# Side-chain variation in a nanobody against cytidine deaminase

The nanobody covered a surface of cytidine deaminase where the N-terminal helix met several β-strands and a loop, a mixture of nonpolar and charged side chains. Every structure and binding effect described here was predicted by computation, and none was measured.

Target sequence: MVKLIDLAFNVMKNAHAPYSGFKVGAVLICNDGRVFTGCNVENASYGLSICAERVAVFKAISEGYKDFEFLVLVSDSNEPCFPCGACRQVLWEFNPDLKIILSNKRRETEEFGLRGLLPRAFFSQKKDSAFFGS

Starting binder: EVQLVESGGGVVQPGGSLRLSCAASGFTLDDRFVYWYRQAAGIERELIASIYGETNFKYVKSVKGRFTISRDNSENTMYLQMNSLRAEDTGLYYCATSEIDVVTGETTHHWGQGTLVTVSS

This is the structural model for those sequences.
Amino acid sequence: MVKLIDLAFNVMKNAHAPYSGFKVGAVLICNDGRVFTGCNVENASYGLSICAERVAVFKAISEGYKDFEFLVLVSDSNEPCFPCGACRQVLWEFNPDLKIILSNKRRETEEFGLRGLLPRAFFSQKKDSAFFGS
Amino acid sequence: EVQLVESGGGVVQPGGSLRLSCAASGFTLDDRFVYWYRQAAGIERELIASIYGETNFKYVKSVKGRFTISRDNSENTMYLQMNSLRAEDTGLYYCATSEIDVVTGETTHHWGQGTLVTVSS
């Protein structure tokens, strides 16, 4: 895991984020251990911005790899960077049970399943995590 | 030097069990993805199981429910418990690990020598 997080931070340095200043690195791991990287590429038109995880997915698909096991996301922030709704939909197409490891800039990590991020994360953010509300 | 050494192969009847071992040296198993592959005669190697960390186990459909991957970090050794063996499980079993270049992302595999499993029908 440390090497994968290091790789994600290395690719994050190449991010094009002049509008937000928020850089994200992604490492996508296939079932055979092959790895594809990505970083976010912003555009002045927000709809044209591409998330780090989508860059990694598109590279993998264009090389014929579609069996994804893990995604590592790192950010240059104290807060973890969760995949946005569009990116979750893109990842869902290939593995609804994809495991996602999030790291902040202090290398504090959290692990989630993609399937659990959609309904539980939205309800937990709105009603605080201590209550039933799924 | 990174080395992987498999053991525990042998001849077994259909429905029987075997436990394979993969002893690692030159690296620590808990920091890496570690894999079991098998190769039947005339067929390419196929990935059958993987482990990362304490809770991340994967199996292909053909072995799920019959094979169990585990490890002993104190011995730096990984295991494959194979139950309900079938003739089609006959083959050479390899353990492997991947090494990732943290600058380029290039991935290479390190392989053991293999251990033979024969399920006689």

Residues were numbered sequentially along each chain, not by an antibody scheme. Each variant was made by changing the running best binder.

## 1. Positions 53, 101 and 102

The first variant had leucine in place of Gly53 in CDR2, and serine in place of both Asp101 and Val102 in CDR3. Gly53 had no persistent contact, and Asp101 grazed target Leu7. Val102 lay against target Lys3 and Asp6, its backbone hydrogen-bonded to target Asn10.

Predicted affinity improved, and this became the running best. Leu53 packed against target Met1 and Phe70, Ser101 still grazed the helix, and Ser102 lost only the contact with target Asp6. Binder Tyr52 shifted from target Met1 to Asn31. Added nonpolar burial may have helped, although no change was isolated.

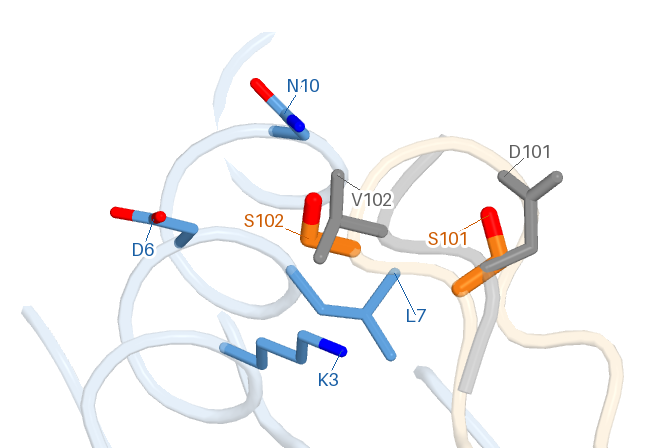
Serine in place of Val102 and Asp101, with old side chains gray, new ones orange, and target Lys3, Asp6, Leu7 and Asn10 blue. Only one of the repeated predictions is pictured each time, with dashes for its possible hydrogen bonds; the text goes by what most predictions agree on, which may be fewer bonds.

## 2. Positions 33, 98, 101 and 103

Alanine stood in place of CDR1 Phe33, which had rested on target Gly33 and Phe70. CDR3 received threonine in place of Ser98 and Ser101 and isoleucine in place of Val103, all marginal contacts.

These changes were predicted to make binding much weaker. No reliable complex emerged, possibly because alanine could not cover the surface beneath the ring.

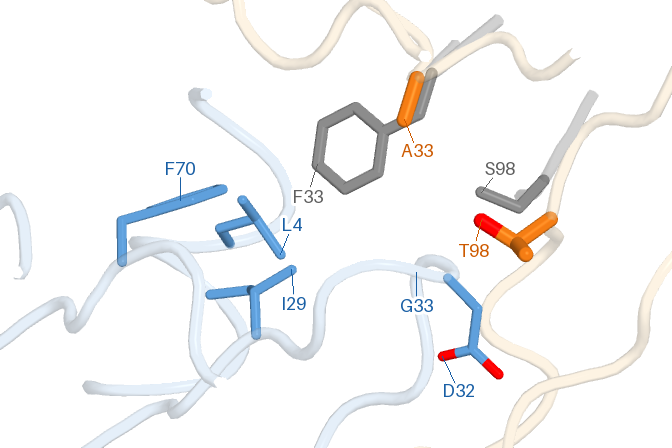
Alanine in place of Phe33 and threonine in place of Ser98, with target Leu4, Ile29, Gly33 and Phe70.

## 3. Positions 35, 99 and 101

This variant carried valine in place of CDR1 Tyr35, methionine in place of CDR3 Glu99 and aspartate in place of the peripheral Ser101. Tyr35 had lain on target Asp32 and hydrogen-bonded to that loop's backbone, while Glu99 formed a salt bridge with target Lys3.

With these installed, the nanobody was modelled as a far inferior binder, without a settled position. Losing both ring packing and a charge pair was a plausible cause.

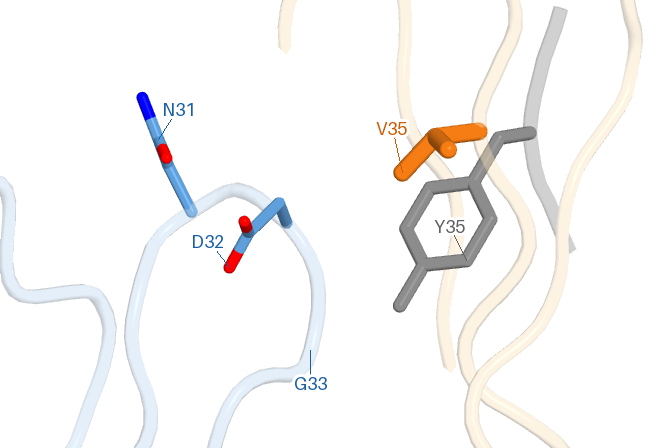
Valine in place of Tyr35, with target Asn31, Asp32 and Gly33.

## 4. Positions 53, 55, 98 and 102

Glycine returned in place of Leu53, which had covered target Met1 and Phe70, and valine in place of Ser102, beside target Lys3. Aspartate in place of Thr55 and alanine in place of Ser98 altered positions with little or no contact.

Computed affinity stood below that of the running best. Gly53 and Asp55 made no lasting contact, while Ala98 and Val102 preserved those of their predecessors. The missing leucine packing was a likely, though unisolated, explanation.

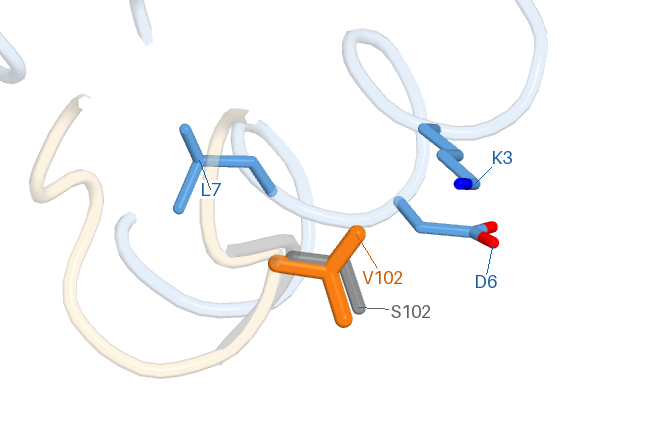
Valine in place of Ser102, with target Lys3, Asp6 and Leu7.

## 5. Positions 35, 58 and 102

The changes were threonine in place of Tyr35, asparagine in place of CDR2 Lys58 and phenylalanine in place of Ser102. The old residues had met target Asp32, Glu69 and Lys3 respectively, the lysine through packing and a salt bridge.

Built from the running best, this variant was predicted to be much the weaker binder and could not be placed reliably. Disturbing three parts of the interface together may have been too much.

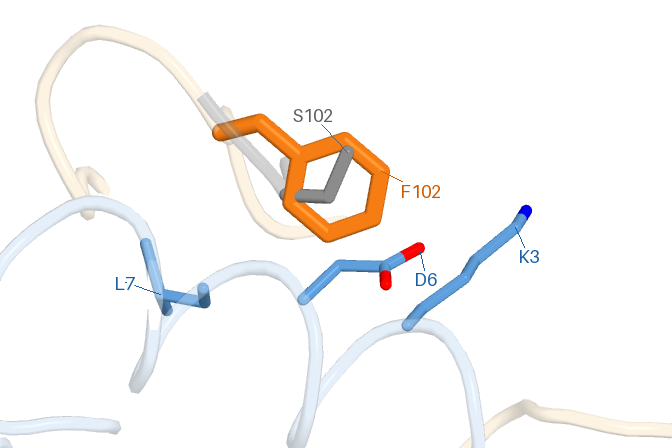
Phenylalanine in place of Ser102, with target Lys3, Asp6 and Leu7.

## 6. Positions 56, 58, 102 and 104

CDR2 received aspartate in place of Asn56, near target Lys99, and proline in place of Lys58, the partner of target Glu69. CDR3 received lysine in place of Ser102, against target Lys3, and glutamine in place of Thr104, near target Leu7.

The complex was expected to form far less readily, and its geometry was uncertain. Proline may have distorted the backbone, and the new lysine may have repelled target Lys3.

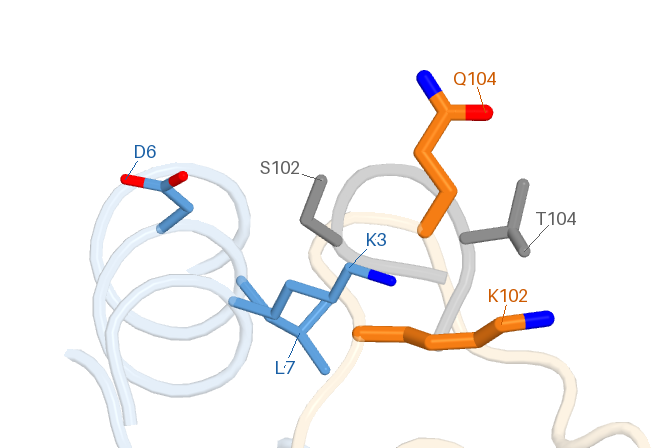
Lysine in place of Ser102 and glutamine in place of Thr104, overlaid on the earlier pose with target Lys3, Asp6 and Leu7.

## 7. Positions 35, 102 and 104

Arginine stood in place of Tyr35, which had lain on target Asp32. Along the target helix, valine stood in place of Ser102 and phenylalanine in place of Thr104.

Predicted affinity was greatly reduced, and no dependable arrangement was found. A positive charge near target Asp32 perhaps could not substitute for the ring, although the CDR3 changes may also have contributed.

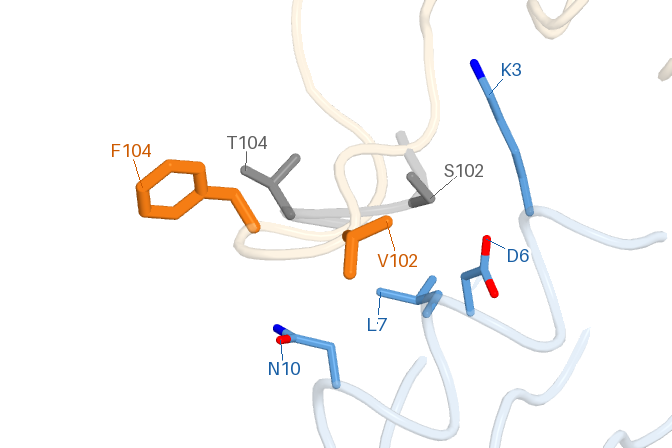
Valine in place of Ser102 and phenylalanine in place of Thr104, with target Lys3, Asp6, Leu7 and Asn10.

## 8. Positions 52, 99, 103 and 109

Alanine was put in place of CDR2 Tyr52, which had touched target Asn31, Glu69 and Phe70. CDR3 took aspartate in place of Glu99, threonine in place of Val103 and tyrosine in place of His109. These had respectively paired with target Lys3, skimmed the helix and hydrogen-bonded to the backbone of target Asp32.

The changes were predicted to make binding tighter and were carried forward. The CDR3 contacts persisted, while Ala52 only brushed the target. Target Glu69 gained a hydrogen bond from binder Asn56 and lost its salt bridge with binder Lys58. Removing bulk may have let CDR2 settle better, but no single change could be credited.

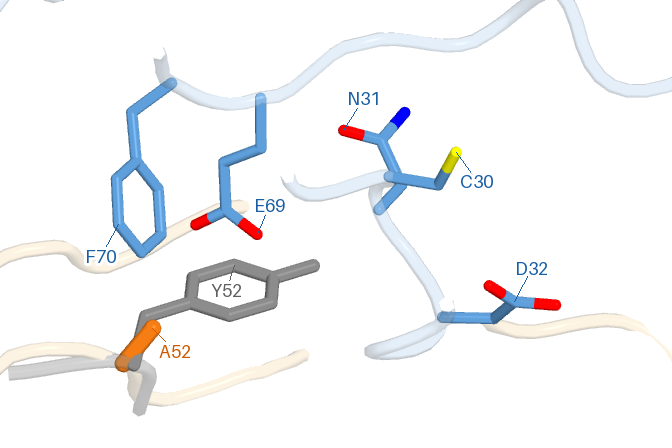
Alanine in place of Tyr52, with target Asn31, Glu69 and Phe70.

## 9. Position 56

The sole change was tyrosine in place of Asn56, which had hydrogen-bonded to target Glu69 and Lys99.

With tyrosine installed, the nanobody was modelled as a roughly equivalent binder, and asparagine stayed. The ring lay against target Phe70 and Lys99 and hydrogen-bonded to target Glu111, while binder Phe33 lost contact with target Phe70. Gains and losses apparently cancelled.

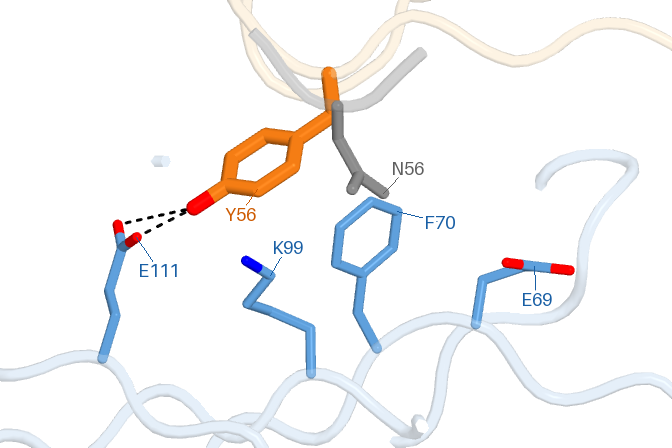
Tyrosine in place of Asn56, with target Glu69, Phe70, Lys99 and Glu111.

## 10. Positions 33, 56, 102 and 103

This variant had aspartate in place of Phe33, which had rested on target Phe70, and serine in place of Asn56, the partner of target Glu69 and Lys99. Beside the helix, it had glycine in place of Ser102 and alanine in place of Thr103.

Computed affinity stood far below that of the running best, with no trustworthy placement. A charge against nonpolar surface was probably costly, and glycine may have loosened CDR3.

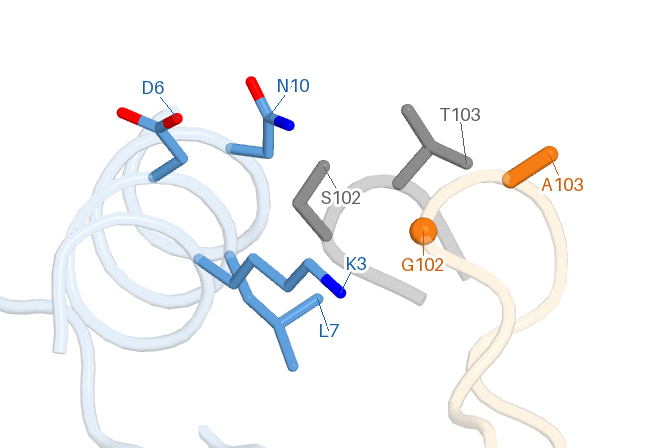
Glycine in place of Ser102 and alanine in place of Thr103, overlaid on the earlier pose with target Lys3, Asp6, Leu7 and Asn10.

## 11. Position 98

Alanine in place of Ser98, which had grazed target Gly33, was now tested alone.

This variant was predicted to be the stronger binder and became the running best. Ala98 had no persistent target contact, so the contacts did not explain the gain. The accompanying changes in variant 4 may have masked the same benefit.

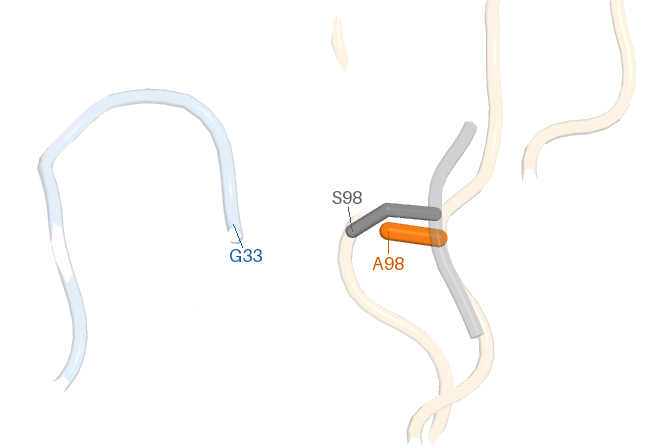
Alanine in place of Ser98, with target Gly33.

## 12. Position 104

Tryptophan was put in place of Thr104, which had lightly touched target Leu7.

The complex was expected to form less readily, and threonine was kept. The indole likewise only skimmed that leucine, suggesting added bulk without useful burial.

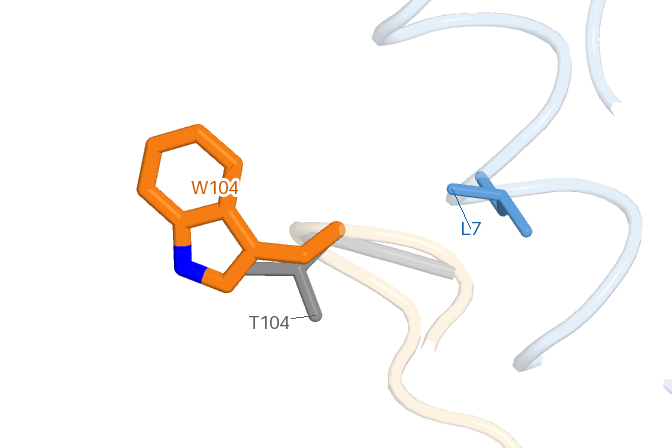
Tryptophan in place of Thr104, with target Leu7.

## 13. Position 35

Phenylalanine stood in place of Tyr35, which had lain on target Asp32 and hydrogen-bonded to the backbone of target Gly33.

Predicted affinity was essentially unchanged, and tyrosine remained. Phe35 kept the packing without the hydrogen bond, implying that the ring mattered more than its hydroxyl.

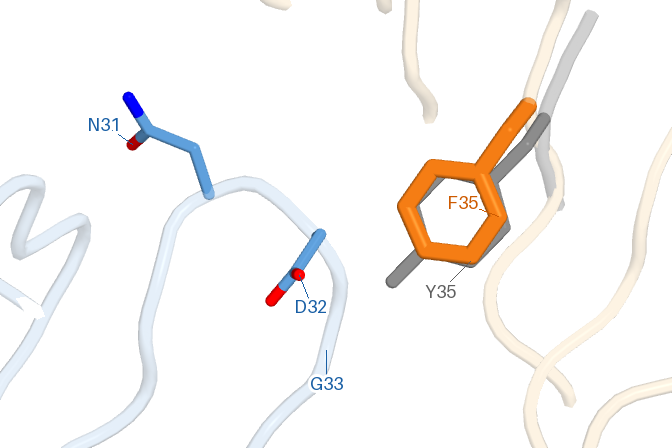
Phenylalanine in place of Tyr35, with target Asn31, Asp32 and Gly33.

## 14. Positions 58, 105 and 109

The changes were histidine in place of Lys58, methionine in place of CDR3 Gly105 and lysine in place of Tyr109. The old residues had respectively leaned on target Glu69, brushed target Leu7 and Val35, and hydrogen-bonded to the backbone of target Asp32.

Together they were predicted to make binding much weaker, leaving no well-defined complex. Methionine may have crowded a turn suited to glycine, although either other change could have been responsible.

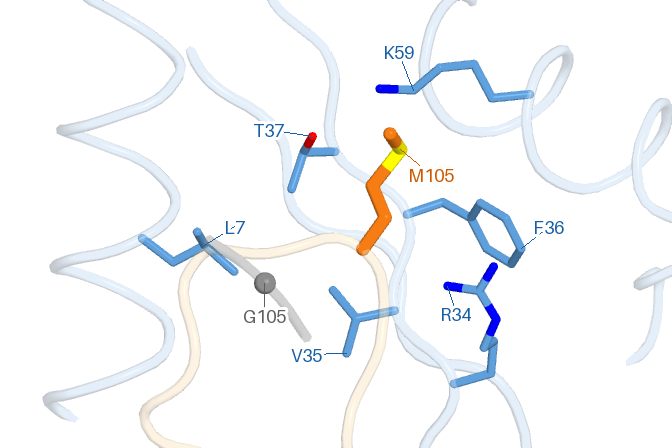
Methionine in place of Gly105, overlaid on the earlier pose with target Leu7, Arg34 and Val35.

## 15. Positions 31, 33, 53 and 101

Leucine in place of Phe33 and valine in place of Leu53 altered residues that together covered target Met1, Leu4, Ile29 and Phe70. Tyrosine in place of CDR1 Asp31 and glycine in place of Ser101 altered faint helix contacts.

So changed, the nanobody was modelled as a far inferior binder of uncertain orientation. The smaller side chains at 33 and 53, though still nonpolar, may have underfilled the interface.

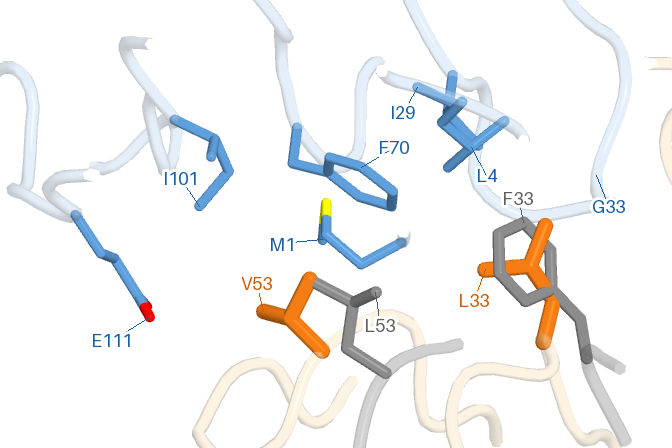
Leucine in place of Phe33 and valine in place of Leu53, with target Met1, Leu4, Ile29 and Phe70.

## 16. Position 99

Arginine was put in place of Asp99, the salt-bridge partner of target Lys3.

Computed affinity stood below that of the running best. Arg99 lay close to that lysine, and the backbone hydrogen bond to target Asn10 passed from binder Ser102 to Thr103. Exchanging attraction for repulsion probably explained the loss.

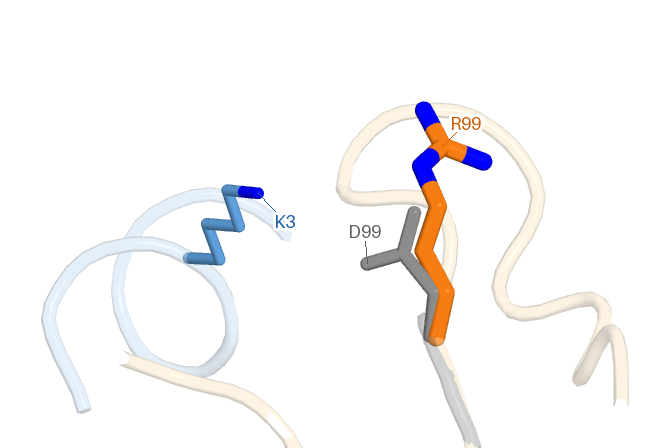
Arginine in place of Asp99, with target Lys3.

## The best design and the target's preferences

Variant 11 was best overall, carrying Ala52, Leu53, Ala98, Asp99, Ser101, Ser102, Thr103 and Tyr109. It was predicted to bind far better than the starting design, with moderate confidence in its interface.

Final binder: EVQLVESGGGVVQPGGSLRLSCAASGFTLDDRFVYWYRQAAGIERELIASIALETNFKYVKSVKGRFTISRDNSENTMYLQMNSLRAEDTGLYYCATADISSTTGETTYHWGQGTLVTVSS

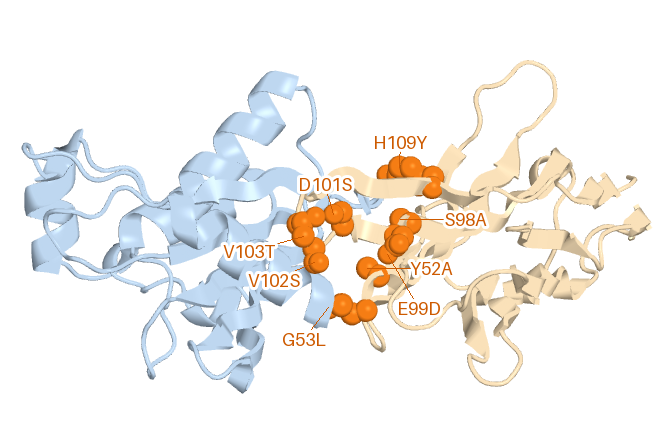
The final complex, with the target pale blue, the binder pale orange and side chains differing from the start as orange spheres.

The predictions favored a nonpolar core of binder Phe33, Leu53 and the unvaried Ile100 over target Met1, Leu4, Ile29, Val35 and Phe70. Around it, they favored an aromatic ring at binder position 35 against target Asp32, an acid at binder 99 facing target Lys3, and alanine at binder 98. Less directly supported were a small residue at binder 52, binder Asn56 and Lys58 beside target Glu69, and hydrogen bonds from the binder Ser102 backbone to the helix and from binder Tyr109 to the target loop.

The predictions disfavored arginine at binder 99 and tryptophan at 104. Every variant that removed the ring at binder 33 or 35, or replaced Lys58, also fared far worse, although always alongside other changes.